# Designing a minibinder against an Elizabethkingia single-stranded DNA-binding protein

The target was the single-stranded DNA-binding protein of Elizabethkingia, possibly one domain of it. The site lay across several β-strands and adjoining loops, offering backbone groups, aromatic rings and lysines. All structures and outcomes described here were computed, not measured, with each design assessed at its predicted interface.

Target sequence: MNSIVSITLSGNLTKDATFKAYEDKGVINFSFAVNEPGKRQDDGTYTQKTTYCNAALWISSNEGSPLLDSLKKGKSITIFTDRMPEIDVKVEGDKTFVNRNYTVKDIAL

Starting 83-residue binder: GSEEIKRKIRELKREKNLSRLEKIEKIDEIGKMYLELRGINAEESTLFAIQYDENEEDGFEVYLDPYAYTPKEFLDEVEKLLN

Folding the sequences together gives this model.
């Protein structure tokens, strides 16, 4: 029996999407920010929690996609995926960096 | 305040031969000072963040809500916002 993974995230592109061609397919790579309320402060207001996410959408064409014209900095997007993200952690000095890399099944604009 | 942040930006733009970690530390300081100037608790907010990215020339990029920037673009943007 296979487990079920169903992940839906919405946010805004932080920069324009890019395209990389392979022999018989391509990938649209983009990054987006997911904003949530964070910690409650002593004065009753909330901080903002922003999670930076990377996404790869594979397509069957190696010639580009009209989606690239829509996937511009600032655009609102929803992604759908049926797999857990790959987590990449880098420690440099006393800083820890976390990249969350999603292989996306579908998107909505 | 604002003039101190501008001074640190100018100083960083002139520095040569900084390691990636040194650049990250200086950018982190400037970003947190900017948030504090805006009345945002930098230790409890992610409106400013540094993201490692081996595909970028500098090896990292800088998030300042809602966009991602190269280190140079970030410094230019903060300078504009302070003016």
């Amino acid at each position: 029996m296979n487990s079920i993974v169903s992940i839906t995230l919405s946010g805004n592109l932080t920069k324009d999407a890019t395209f990389k061609a392979y022999e018989d397919k391509g990938v649209i790579n983009f990054s987006f920010a997911v904003n949530e309320p964070g910690k409650r402060q002593d004065d009753g207001t909330y901080t903002q929690k922003t999670t930076y996410c990377n996404a790869a959408l594979w397509i069957s064409s190696n010639e580009g996609s009209p989606l690239l014209d829509s996937l511009k900095k600032g655009k609102s997007i929803t992604i759908f995926t049926d797999r857990m993200p790959e987590i990449d952690v880098k420690v440099e000095g006393d800083k820890t960096f976390v990249n969350r890399n999603y292989t996306v099944k579908d998107i909505a604009l | 305040g604002s003039e101190e942040i501008k001074r640190k930006i100018r100083e960083l733009k002139r520095e040569k031969n900084l390691s990636r970690l040194e650049k990250i530390e200086k950018i982190d300081e400037i970003g947190k000072m900017y948030l504090e100037l805006r009345g945002i608790n930098a230790e409890e907010s992610t409106l400013f963040a540094i993201q490692y990215d081996e595909n970028e020339e500098d090896g990292f990029e800088v998030y300042l809500d809602p966009y991602a920037y190269t280190p140079k673009e970030f410094l230019d943007e903060v300078e504009k916002l302070l003016n």

The binder's second helix formed salt bridges to target Glu92 and Lys95 and, together with its first strand, covered target Phe97. The intervening binder loop ran beside target Thr47 to Thr50, while the later strands reached target Thr14, Lys15 and Lys73. Each variant was built from, and compared with, the best design at that point, called the reference. Edits always concerned the binder.

## 1. Positions 24 and 51

The binder received leucine in place of Ile24 and lysine in place of Gln51, and its predicted affinity fell. Ile24 had rested against target Phe97, and Gln51 against target Tyr52. The variant could not be placed reliably, and the effects of altered branching and added charge could not be separated.

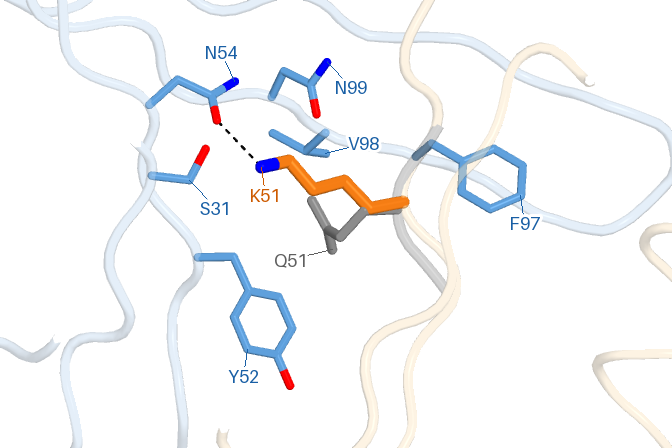
Lysine (orange) in place of Gln51 (gray), with target residues including Tyr52 and Asn54 in blue. Here and below, any dashes link polar atoms that lie close in one sampled model; the description keeps to bonds found in a majority of the models.

## 2. Position 68

For serine in place of Ala68, the affinity prediction showed no real departure from the reference. Serine kept the backbone hydrogen bond to target Thr14 and added further bonding and packing there. Shedding water from the hydroxyl may have offset that gain. Alanine was retained.

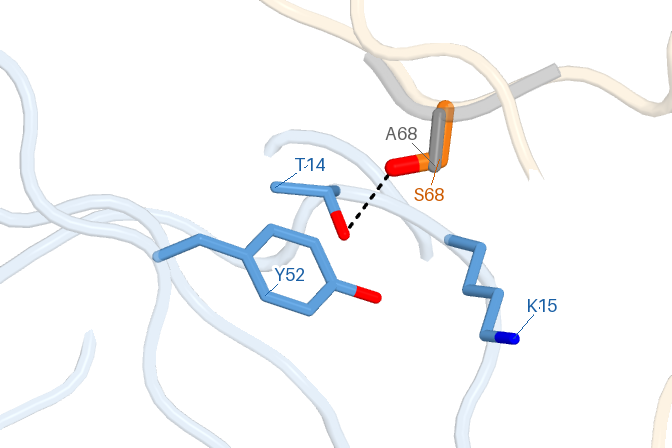
Serine in place of Ala68, with target Thr14, Lys15 and Tyr52.

## 3. Position 68

Predicted affinity with asparagine in place of Ala68 stood below that of the reference. No dependable binding geometry emerged. Since alanine and serine both paired with the backbone of target Thr14, the larger amide may have fitted poorly there.

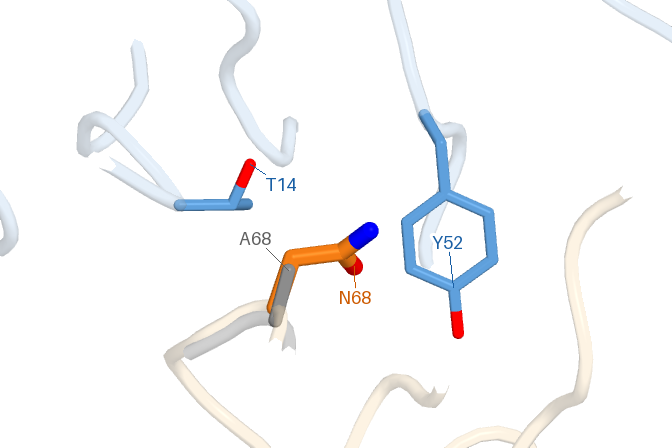
Asparagine in place of Ala68, with target Thr14 and Tyr52.

## 4. Positions 20 and 53

Aspartate in place of Arg20, with leucine in place of Asp53, lowered predicted affinity sharply. The original residues had formed salt bridges to target Glu92 and Lys15, respectively. The new arrangement was uncertain, but both edits removed a complementary charge, and Asp20 may have repelled target Glu92.

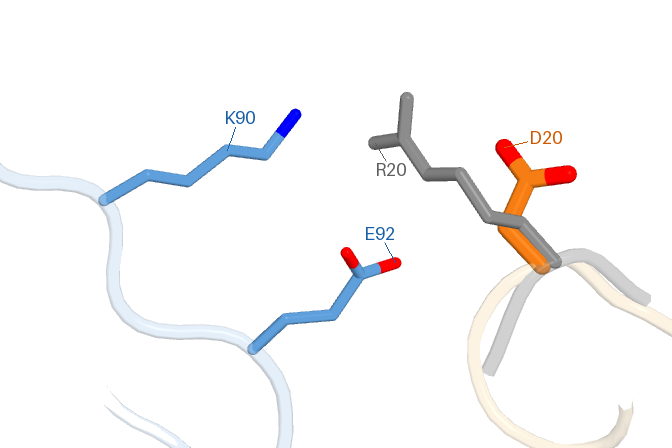
Aspartate in place of Arg20, overlaid on the earlier design's pose, with target Lys90 and Glu92.

## 5. Positions 44 and 66

The binder was modified through arginine in place of Glu44 and glycine in place of Pro66, and its predicted affinity rose greatly. Arg44 still lay against target Thr47, although without the earlier backbone hydrogen bond. Pro66 had only grazed target Leu13 and Thr14, whereas the Gly66 backbone hydrogen-bonded to target Tyr52.

Binder Gly39 and Asn41 now paired with the backbone of target Tyr46, and binder Ser45 bonded to that of target Gln48. Losses included the salt bridge from binder Asp53 to target Lys15. Glycine offers flexibility and an amide hydrogen that proline lacks, which may have helped the loops settle, but neither edit was tested alone. Both entered the new reference.

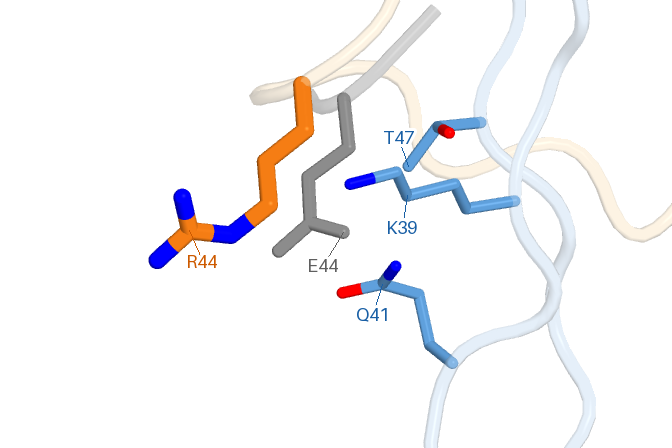
Arginine in place of Glu44, with target Lys39, Gln41 and Thr47.

## 6. Positions 21 and 46

For isoleucine in place of Leu21 and aspartate in place of Thr46, computed affinity showed a steep decline. Ile21 still touched target Glu92 but no longer Gly93. Asp46 kept threonine's hydrogen bonds and gained a backbone bond to target Tyr52, while binder Leu47 and Gly66 lost theirs to that residue. Binder Ser45 also lost its bond to target Gln48, suggesting a costly rearrangement of the loop.

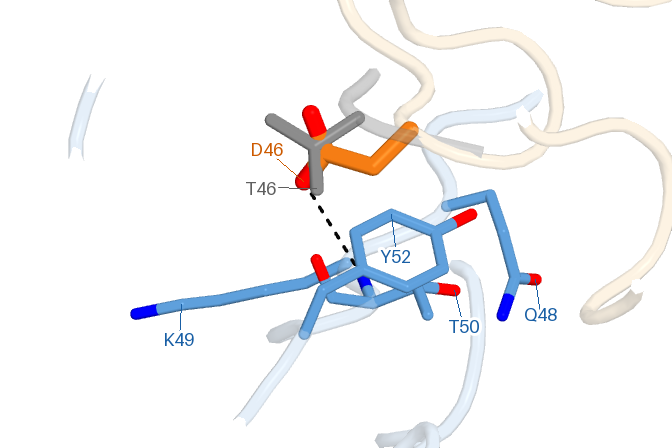
Aspartate in place of Thr46, with target Gln48, Lys49, Thr50 and Tyr52.

## 7. Positions 52 and 63

With lysine in place of binder Tyr52 and arginine in place of Tyr63, predicted affinity stood far below that of the reference. The first ring had lain against target Lys90 and Phe97, the second against target Thr14 and Tyr52. No reliable complex was obtained. Flexible cations were probably poor substitutes for rings on this lysine-bearing surface.

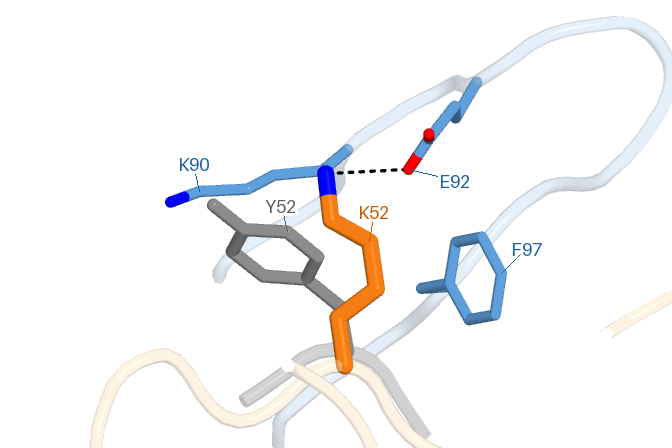
Lysine in place of binder Tyr52, with target Lys90, Glu92 and Phe97.

## 8. Positions 51 and 63

Methionine in place of Gln51, with arginine in place of Tyr63, greatly reduced modelled affinity and left the binding mode unresolved. Methionine lacked the amide that had bonded to the backbone of target Val98. The recurrence of Arg63 cast suspicion on the loss of that ring, without isolating it.

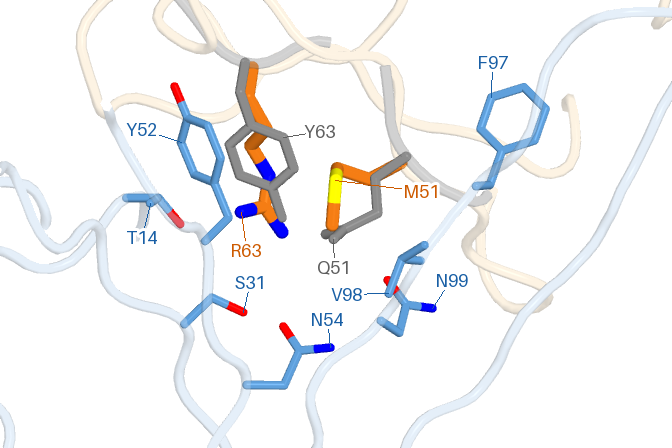
Methionine in place of Gln51 and arginine in place of Tyr63, with target Thr14, Tyr52 and Val98.

## 9. Positions 45 and 66

The binder took valine in place of Ser45 and arginine in place of Gly66, and its predicted affinity fell steeply. Its position on the target was uncertain. Valine could not reproduce serine's hydroxyl bond to target Gln48, and arginine may have hindered the backbone's approach to target Tyr52.

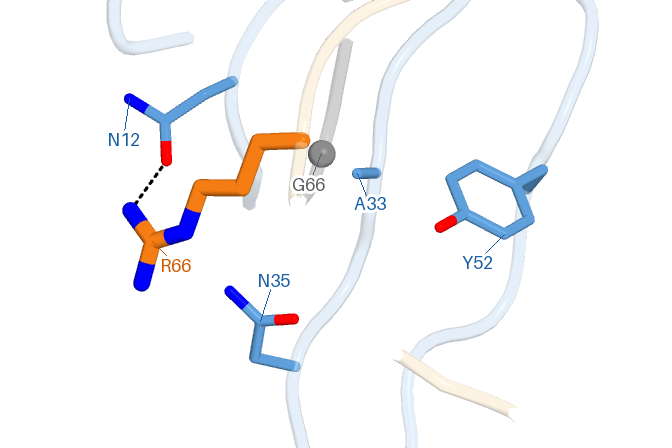
Arginine in place of Gly66, with target Asn12, Ala33, Asn35 and Tyr52.

## 10. Position 44

For leucine in place of Arg44, the prediction was a large decline in affinity. Leucine scarcely reached target Thr47, and the binder loop lost its hydrogen bonds from Gly39 and Asn41 to target Tyr46 and from Ser45 to target Gln48. These had also been absent with Glu44, suggesting that arginine supported the loop's bound conformation.

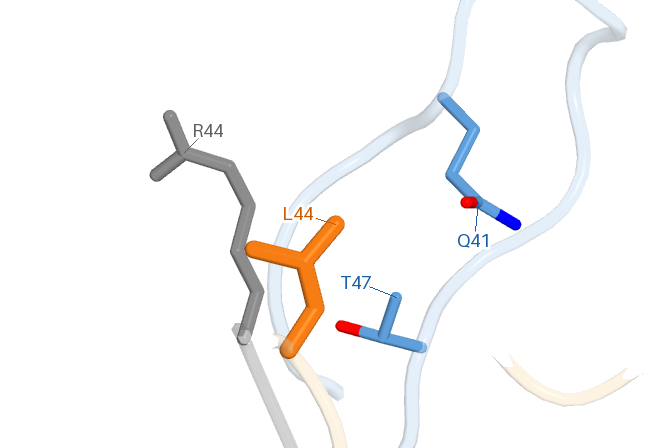
Leucine in place of Arg44, with target Gln41 and Thr47.

## 11. Position 28

Predicted affinity with glutamate in place of Asp28 stood about level with that of the reference. Either acid reached from the helix to form a salt bridge with target Lys95, whose flexibility presumably accommodated the extra methylene. The edit was not kept.

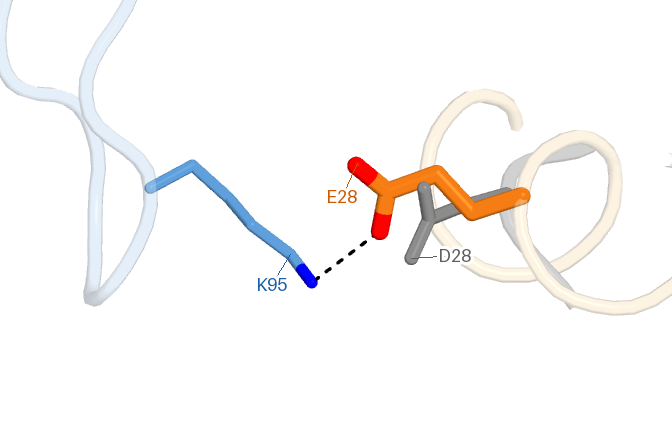
Glutamate in place of Asp28, with target Lys95.

## 12. Positions 45 and 47

Glycine in place of Ser45, with asparagine in place of Leu47, lowered computed affinity. Both original residues had leaned on target Gln48. Gly45 made no persistent contact, Asn47 only brushed the surface, and the pairing with target Tyr46 disappeared. Reduced packing and greater flexibility may have loosened the loop.

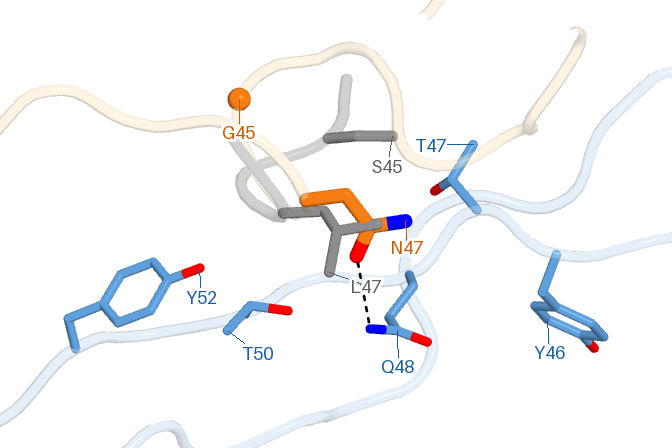
Glycine in place of Ser45 and asparagine in place of Leu47, with target Tyr46, Gln48 and Tyr52.

## 13. Positions 28 and 46

The binder was given glutamate in place of Asp28 and aspartate in place of Thr46, and its predicted affinity dropped. The salt bridge to target Lys95 and the local bonds to target Gln48 and Thr50 survived, but the pairing with target Tyr46 did not. Because Glu28 alone had been neutral, Asp46 was the likelier cause, perhaps by disturbing neighbouring loop residues.

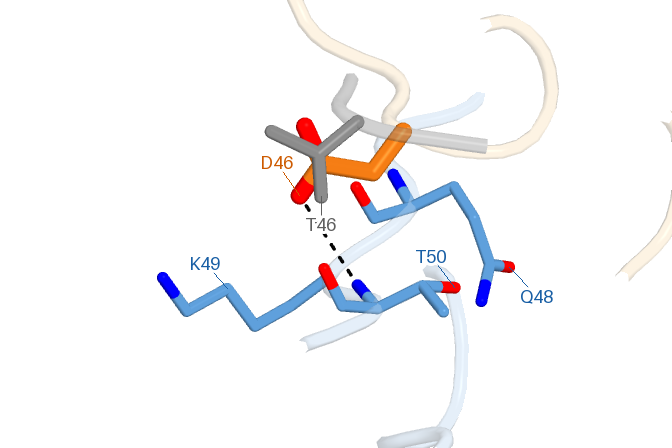
Aspartate in place of Thr46, with target Gln48, Lys49 and Thr50.

## 14. Positions 52 and 65

For asparagine in place of binder Tyr52 and leucine in place of Asp65, modelled affinity showed a severe decline, with no trustworthy placement. Asp65 had made only marginal contact with target Tyr52. Losing the ring against target Lys90 and Phe97 was thus the readier explanation, although a structural role for Asp65 remained possible.

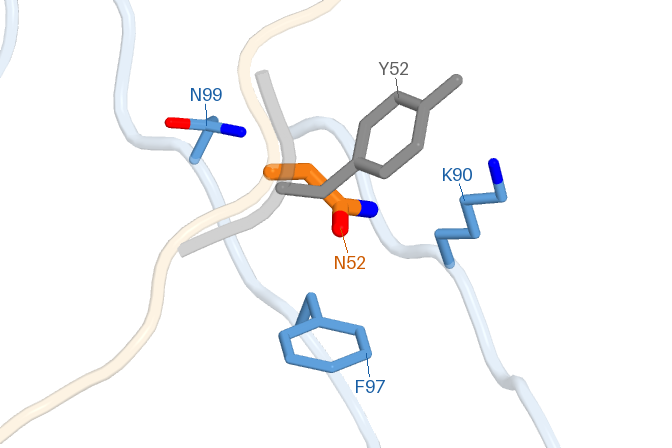
Asparagine in place of binder Tyr52, with target Lys90, Phe97 and Asn99.

## 15. Positions 47 and 67

With glycine in place of Leu47 and methionine in place of Tyr67, predicted affinity stood far beneath that of the reference. Met67 preserved the contact with target Lys73. Gly47, however, gave up leucine's packing against target Gln48 and its backbone bond to target Tyr52, and the pairing with target Tyr46 vanished. The contacts pointed toward position 47, without proving it responsible.

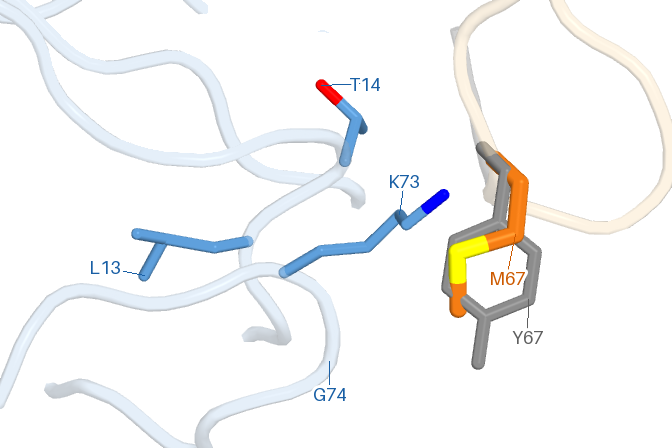
Methionine in place of Tyr67, with target Thr14 and Lys73.

## 16. Positions 67 and 81

Phenylalanine in place of Tyr67, with glutamate in place of Leu81, raised predicted affinity. The ring, now lacking a hydroxyl, lay against target Thr14 as well as Lys73, perhaps fitting their nonpolar portions better. Position 81, in the binder's third helix, had no lasting target contact before or after, although an indirect contribution could not be excluded. Both edits were carried forward.

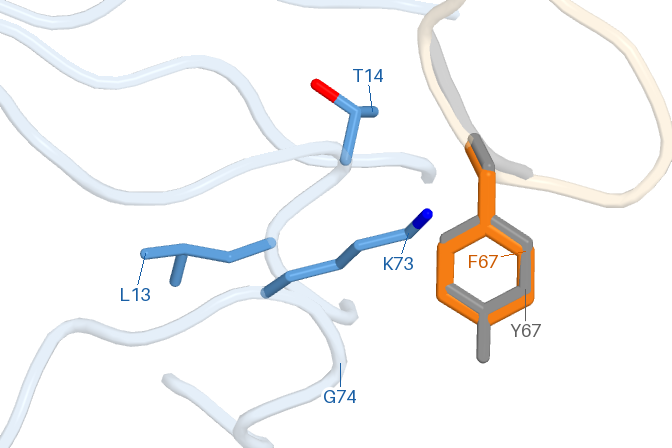
Phenylalanine in place of Tyr67, with target Thr14 and Lys73.

## 17. Position 64

The binder was altered through serine in place of Leu64, and its predicted affinity rose. Either residue, on the second strand, only skirted target Tyr52, and binder Arg44 ceased to pack against target Thr47. The contacts did not explain the gain. This variant became the reference.

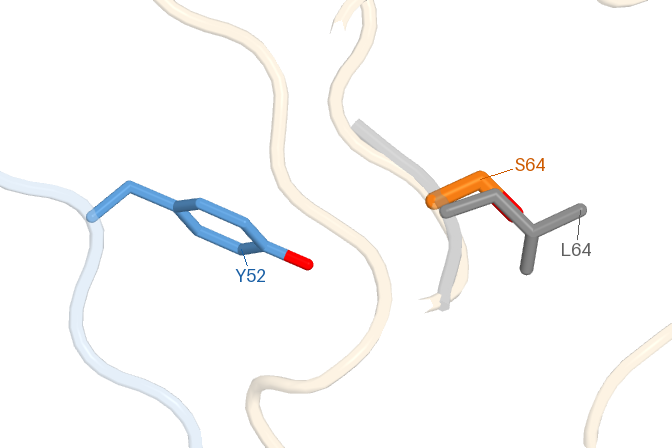
Serine in place of Leu64, with target Tyr52.

## 18. Positions 28 and 54

For glutamate in place of Asp28 and aspartate in place of Glu54, computed affinity showed essentially no change. The salt bridge to target Lys95 persisted, and shortening loop residue 54 removed only a glancing contact with target Lys90. Neither edit was adopted.

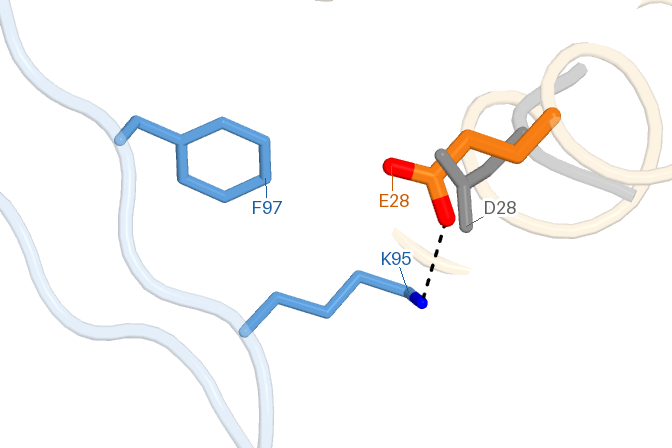
Glutamate in place of Asp28, with target Lys95 and Phe97.

## The resulting design and the target's preferences

Variant 17 was the best overall, carrying Arg44, Ser64, Gly66, Phe67 and Glu81. Its interface was modelled with confidence, and its predicted affinity was far above that of the starting binder.

Final sequence: GSEEIKRKIRELKREKNLSRLEKIEKIDEIGKMYLELRGINAERSTLFAIQYDENEEDGFEVYSDGFAYTPKEFLDEVEKELN

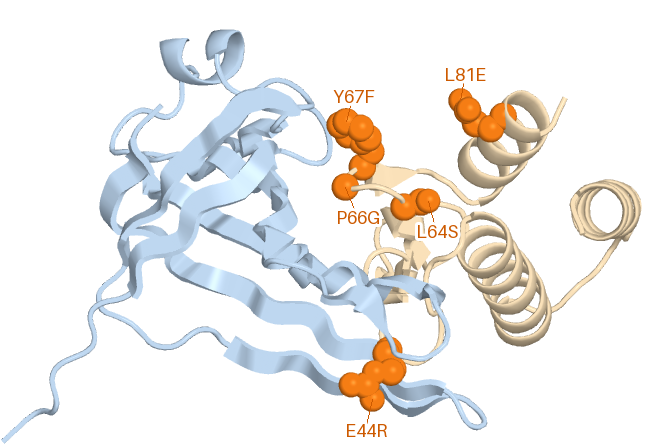
The final complex, with the target in pale blue, the binder in pale orange and side chains differing from the start as orange spheres.

The predictions favored a binder loop, spanning Gly39 to Leu47, that hydrogen-bonded along the target backbone at Tyr46, Gln48 and Thr50. This loop fared best with arginine at 44, small hydroxyl-bearing residues at 45 and 46, and leucine at 47. Elsewhere on the binder, they favored aromatic rings at 52, 63 and 67, glycine at 66, serine over leucine at 64, and a small residue at 68. The best design also retained complementary charges: binder Arg20 faced target Glu92, an acid at binder position 28 faced target Lys95, and binder Glu56 and Glu61 faced target Lys15.

Although much of the evidence came from paired edits, the predictions argued against leucine at binder position 44, aspartate at 46, asparagine at 68, stripping the side chains from 45 or 47, and exchanging the rings at 52 or 63 for charged or small polar groups. Added local contacts were no advantage when the surrounding backbone hydrogen bonds were lost.